Student: Which surface does this minibinder cover on the tryptophan synthase alpha chain from Thermoprotei?

Target: MEMGKMLVVYMTLGYPNVQSFKDFIIGAVENGADILELGIPPKYAKYDGPVIRKSYDKVKGLDIWPLIEDIRKDVGVPIIALTYLEDWVDQLENFLNMIKDVKLDGILFPDLLIDYIDDLDKIDGIIKNKGLKNVIFTSPSVPDLLIHKVSKISDLFLYYGVRPTTGVPIPVSVKQLINRVRNLVENKLIVGFGLSSESDLRDALSAGADGIAIGTVFIEEIERNGVKSAINLVKKFRAILDEYK

Starting binder: DLSPVEKISLIYFFVDQLYRRYPGEDDPTITVRFDKDGRLYVKINDKEYIISLEELIRRYYEKFKKYYRDR

This is the structural model for those sequences.
Amino acid sequence: MEMGKMLVVYMTLGYPNVQSFKDFIIGAVENGADILELGIPPKYAKYDGPVIRKSYDKVKGLDIWPLIEDIRKDVGVPIIALTYLEDWVDQLENFLNMIKDVKLDGILFPDLLIDYIDDLDKIDGIIKNKGLKNVIFTSPSVPDLLIHKVSKISDLFLYYGVRPTTGVPIPVSVKQLINRVRNLVENKLIVGFGLSSESDLRDALSAGADGIAIGTVFIEEIERNGVKSAINLVKKFRAILDEYK
Amino acid sequence: DLSPVEKISLIYFFVDQLYRRYPGEDDPTITVRFDKDGRLYVKINDKEYIISLEELIRRYYEKFKKYYRDR
């Protein structure tokens, strides 16, 4: 059987509370999540929108490490910690030891490529020397040669953060953003960040994305309608992804 | 003249800088335009931001010069 389109599910660690978080994570994996991204609240969430920032405030003060150990026992899919390198660069090895000790598979630093480009190879080496996966986040600002390079060094997939634009002359669509990079990427191309509507997801998949990363929508659904409803939404997105080859 | 790819790169380079200072709204609308005087205007929801293309290109080259000097 050919591998289907990948569903990467983000959730802020402990959001909205420990029990609801555990219920969502287990339910998401049971209903089609292929990879989990678990957000560790940063001091400054430079590239996150207000929904995710509010979720960080909700879990402020939570001791996350016992929580990670608990959920690791209950799920078998790859789990990637998502947080900002800026908070940890001065003690990176200690931080990565903590990640390894709780049995996480790897790390995604959204600021690595954009804000630490001169240290990219060094930091990638440190992460990989710990036996951890380094999932690289990129954006449309990054030159084609660098997108090609990081697509080969990124583990599991390359995260491509997109936000479409409007304006005169022709607006920049999700399809145009993906079409620009599709042939440069020698990895699974996972598209996220700013994709919230079913239409945007279908556009990304039709343009050749290998999968979708989704987080904000689940946080909003939990807020409005509770964890069970958010799990059903994971199932809905799994079904949409299964329509594509 | 800038190619479509170069325009995309510069637009999102400026947007990335703006997000470091002004975190995005949920489902933001991003509108872009170029004027005849070589300026790029980016509107994120209700706020408009302006930079000269000359300055933006200079910043872009300085940031990514390692990946251009080998050409």

Tutor: Mostly loops. The binder's first helix lies across target Pro140, Ser141 and Arg163, while its second helix and tail meet target Ile117, Pro143 and Leu146. Every structure and outcome here is computed, not measured.

Student: Assume Glu25Phe/Arg33Lys is introduced into the binder. Is binding predicted to drop?

Tutor: No, it's predicted to stay level. Both original residues only graze the target. Phe25 gains a backbone hydrogen bond to target Arg53, but the binder shifts and its Tyr19 loses one to target Arg163. The starting design remains the incumbent.

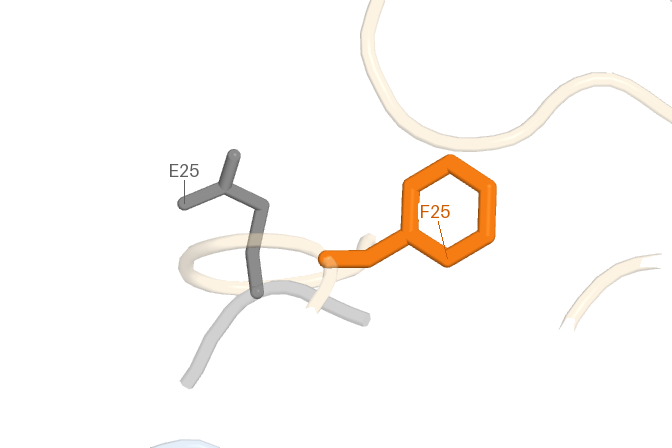
Glu25Phe, with the old binder overlaid on the new pose and no target residue near enough to draw; close-ups show old side chains gray, new ones orange and target residues blue. These views use one predicted model apiece and draw its polar contacts as dashes; the discussion ignores those that don't recur across predictions.

Student: Does binding get worse or better with Tyr12Glu/Tyr19Gln?

Tutor: Worse, the prediction says. Tyr12 spreads across target Pro140, Ser141, Arg163 and Leu177. Glu12 forms a salt bridge with that arginine but covers far less, and Gln19 gives up Tyr19's hydrogen bond to it. The charge pair apparently cannot replace both rings.

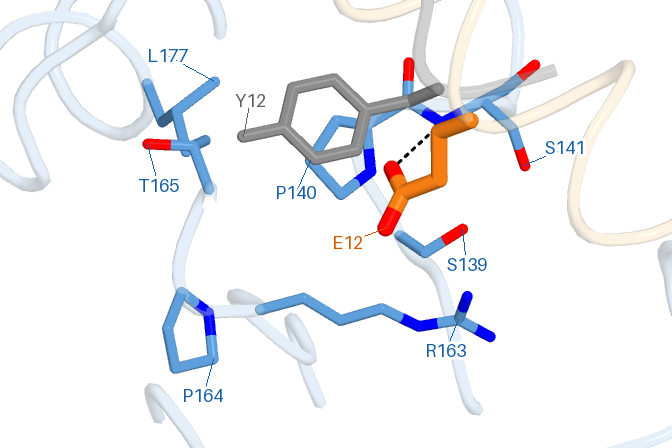
Tyr12Glu beside target Pro140, Ser141 and Arg163.

Student: Tell me whether Tyr12Glu/Lys63Met gains or loses affinity.

Tutor: It loses predicted affinity. Glu12 holds only target Pro140, and Met63 still touches target Ile114 but cannot make lysine's hydrogen bond to its backbone. Either loss could matter.

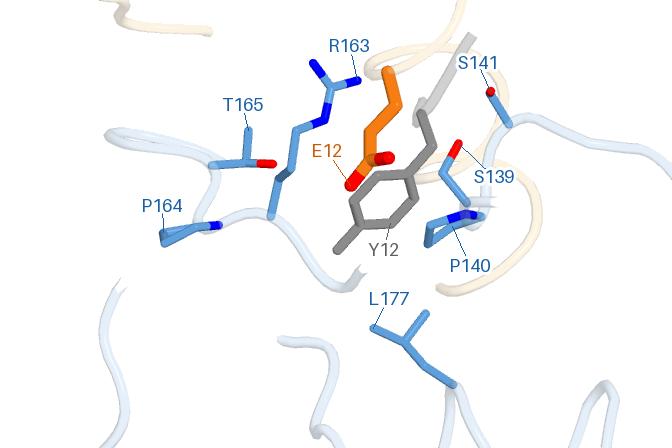
Tyr12Glu among target Pro140, Arg163 and Leu177.

Student: With Tyr12Thr/Tyr68Lys, is binding predicted to drop?

Tutor: No, it's predicted to hold. Thr12 keeps only target Pro140 and Ser141, and Lys68 lets go of target Pro143. New hydrogen bonds to target Tyr47 and Lys54 may compensate, so the ring at binder position 12 is not always indispensable.

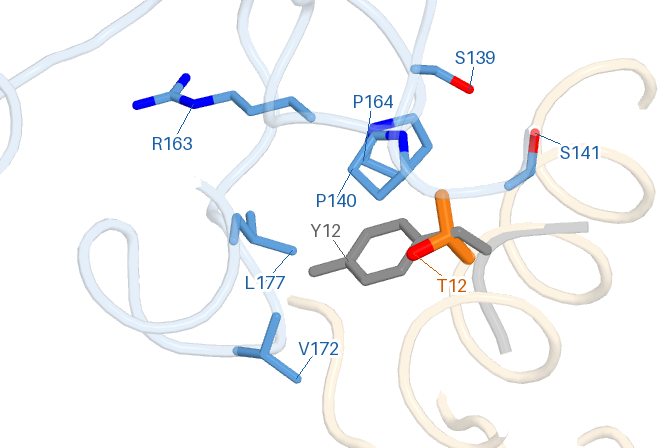
Tyr12Thr near target Pro140 and Ser141.

Student: Is Asp16Val/Val32Thr worse or better?

Tutor: Most likely neither, as modelled. Val16 trades hydrogen bonds with target Ser139 and Ser141 for contact with target Tyr47. Thr32, in the binder's strand, loses backbone pairing with target Thr166 and Val168. Those bonds appear dispensable in this shifted pose.

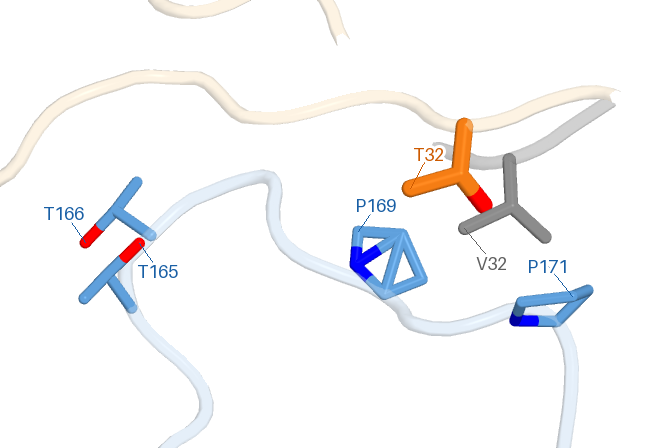
Val32Thr with target Thr165, Thr166 and Pro169.

Student: Does Ile8Leu/Phe64Met gain or lose affinity?

Tutor: It loses a great deal of predicted affinity, and the binder cannot be placed reliably. In the incumbent, Ile8 meets target Val172, and Phe64 rests against target Ile117, Pro143 and Leu146. Flexible methionine may suit that nonpolar patch less than a ring, though Leu8 could also be responsible.

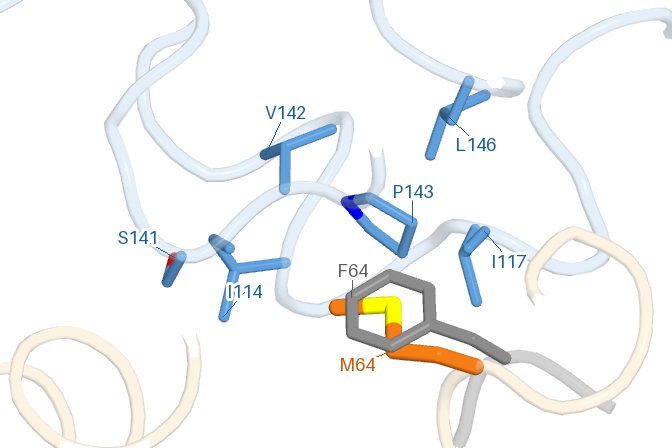
Phe64Met beside target Ile117, Pro143 and Leu146.

Student: Suppose we introduce Phe64Leu/Tyr67Asp. Is binding predicted to drop?

Tutor: Yes, it's predicted to drop sharply, with no trustworthy placement. Tyr67 shares that patch with Phe64 and hydrogen-bonds to target Lys149. Removing both rings and bringing a charge to a greasy surface plausibly undoes this contact.

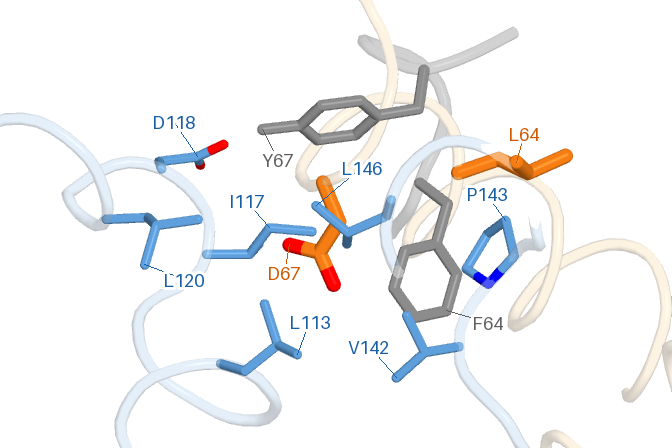
Phe64Leu/Tyr67Asp overlaid on the earlier pose, near target Ile117, Pro143 and Leu146.

Student: Does binding get worse or better with Glu25Tyr/Asp27Asn?

Tutor: Neither, by the prediction. Tyr25 only brushes target Pro50 and Arg163, as glutamate does. Asn27 gains a hydrogen bond to target Ser196 without evident benefit, so this binder loop seems peripheral.

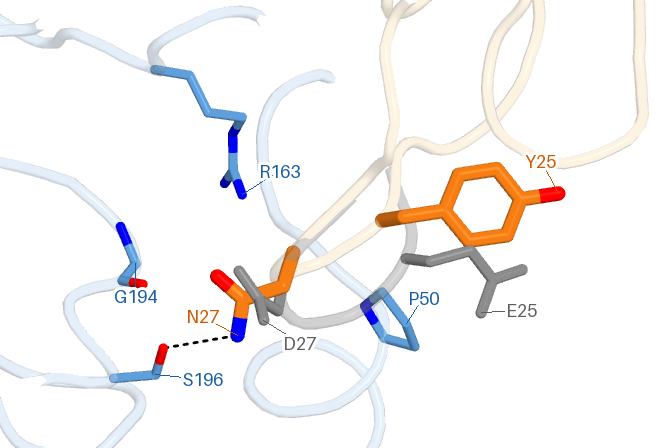
Glu25Tyr/Asp27Asn with target Pro50, Arg163 and Ser196.

Student: Tell me whether Asp16Tyr/Lys66Glu gains or loses affinity.

Tutor: It gains predicted affinity and becomes the incumbent. The binder shifts, and in place of aspartate's serine hydrogen bonds, Tyr16 nestles against target Tyr47, Ile114, Ser139, Ser141 and Pro164, bonding to the proline's backbone. A large ring with a polar tip seems to suit this mixed surface better than valine. Glu66 also removes a positive charge near target Lys149, so either mutation may contribute.

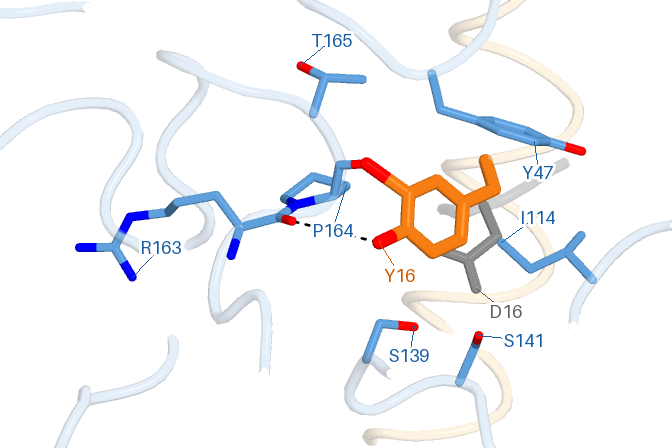
Asp16Tyr among target Tyr47, Ile114, Ser141 and Pro164.

Student: Add Val15Gln/Tyr67Trp to that. Is binding predicted to drop?

Tutor: Yes, a steep drop is predicted, and the binder's position becomes uncertain. Glutamine puts a polar group where Val15 touches target Pro164. Tryptophan is bulkier than Tyr67 and lacks its hydroxyl for target Lys149. Either could spoil the fit.

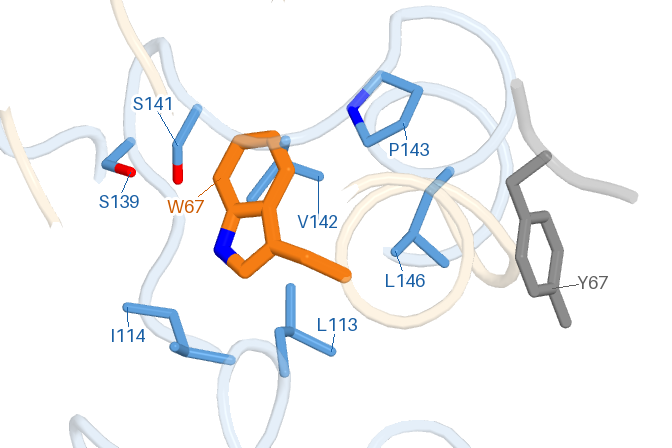
Tyr67Trp overlaid on the earlier pose, near target Pro143 and Leu146.

Student: Is Tyr19Leu/Thr31Ser worse or better?

Tutor: The prediction favors neither. Tyr19 lies against target Gly49, Arg53 and Thr165, whereas Leu19 just skims the arginine. Position 31 has little contact either way. Binder Arg20 and Val32 gain packing, perhaps offsetting the loss.

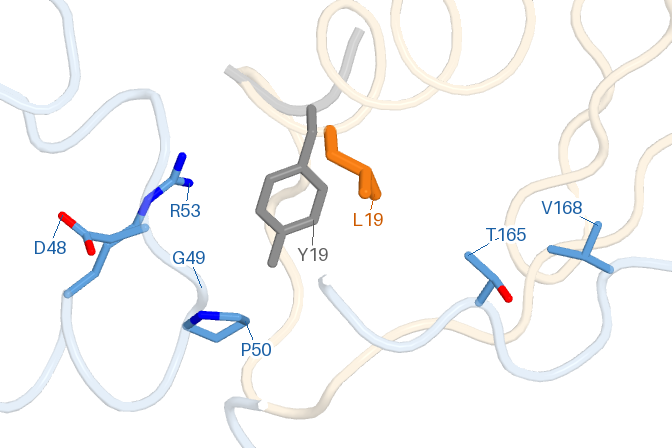
Tyr19Leu beside target Gly49, Arg53 and Thr165.

Student: Does Tyr12Ile/Tyr60Met gain or lose affinity?

Tutor: It loses predicted affinity heavily. Ile12 keeps target Pro140 and Ser141 but abandons Val162, Arg163, Pro164 and Ile170. Met60 loses tyrosine's hydrogen bond to the target's Ser141 backbone and its contact with Pro143. Since threonine at 12 is tolerated in the earlier design, losing Tyr60 may matter considerably.

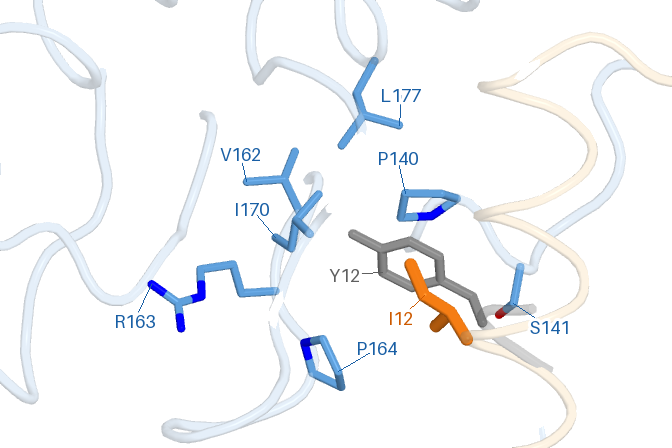
Tyr12Ile among target Pro140, Ser141, Arg163 and Ile170.

Student: Assume Pro28Gly/Tyr68Met. Is binding predicted to drop?

Tutor: Yes, it's predicted to fall a long way, leaving no dependable model of the complex. Pro28 touches target Val168, while Tyr68 hardly reaches target Pro143. Such sparse contacts don't explain the result, though glycine might loosen the binder's loop.

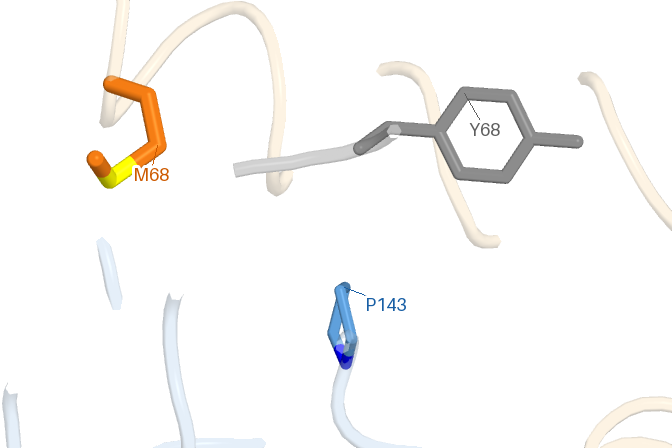
Tyr68Met overlaid on the earlier pose, beside target Pro143.

Student: Does binding get worse or better with Val5Asp/Pro23Arg?

Tutor: Better, as predicted, making this mutant the incumbent. Asp5 keeps valine's contact with target Arg180 and adds a backbone hydrogen bond; its negative charge may suit that neighbor too. Pro23 has no lasting contact, but Arg23 lies against target Tyr44 and hydrogen-bonds to it, despite target Arg53 nearby. Their contributions can't be separated.

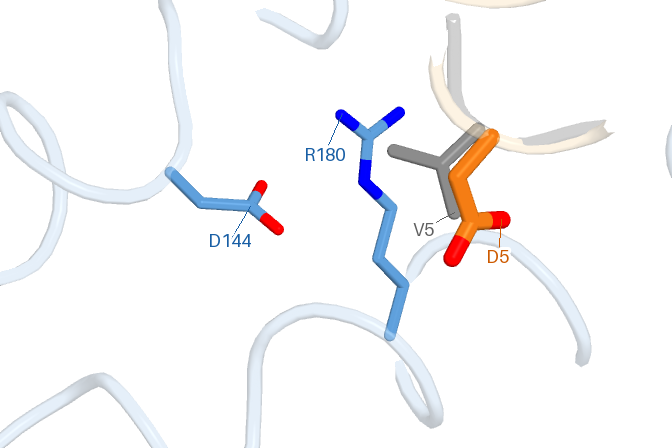
Val5Asp with target Asp144 and Arg180.

Student: Tell me whether Gly24Lys/Tyr68Pro gains or loses affinity.

Tutor: It loses affinity in the prediction. Lys24 finds no stable partner, while glycine grazes target Pro50. Pro68 gains a backbone hydrogen bond with target Asp144, but binder Tyr19 and Arg20 lose contacts with target Tyr44, Lys46 and Asp48, which may outweigh it.

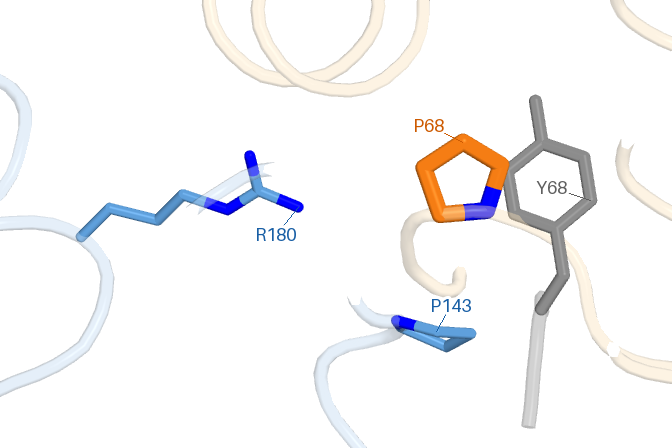
Tyr68Pro near target Pro143 and Arg180, with the old binder overlaid on the new pose.

Student: With Phe64Tyr/Arg69Leu, is binding predicted to drop?

Tutor: Yes, it's predicted to drop. Tyr64 keeps target Pro143 and Leu146 and adds Ile117, while neither residue at 69 engages the target steadily. The hydroxyl may be unwelcome on that nonpolar patch, and binder Tyr19 loses its hold on target Asp48, but the cause is unclear.

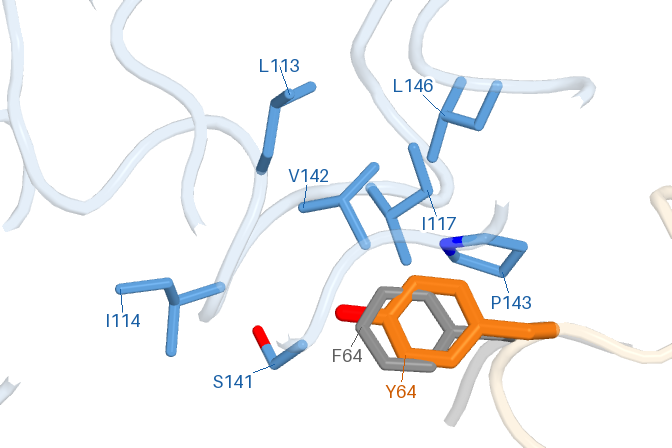
Phe64Tyr beside target Ile117, Pro143 and Leu146.

Student: Which design comes out best overall?

Tutor: The one carrying Val5Asp/Asp16Tyr/Pro23Arg/Lys66Glu, predicted to bind far better than the start, with a confidently modelled interface.

Final binder: DLSPDEKISLIYFFVYQLYRRYRGEDDPTITVRFDKDGRLYVKINDKEYIISLEELIRRYYEKFKEYYRDR

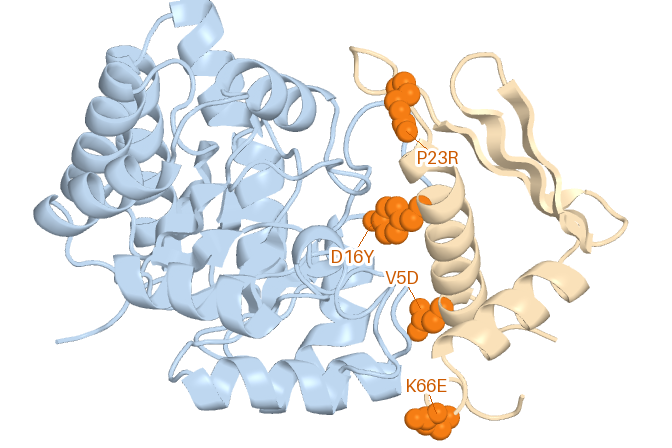
The final complex, with the target pale blue, the binder pale orange and side chains differing from the start as orange spheres.

Student: What does this target want from a binder?

Tutor: The predictions favor tyrosines at binder positions 12 and 16, covering the target's Pro140, Ser141, Arg163 and Pro164. They also favor keeping Tyr60 for the target's Ser141 backbone, Phe64 for its nonpolar Pro143 and Leu146, and Tyr67 for that patch and Lys149. At the edges, the favored design has Asp5 by target Arg180, Arg23 reaching target Tyr44, and no positive charge at 66.

They argue against glutamate at 12, replacing the rings at 60, 64 or 67, and possibly losing Pro28 or Gly24. An extra hydrogen bond or salt bridge does not guarantee a predicted gain. Because every mutant combines mutations, these preferences for individual positions remain inferences.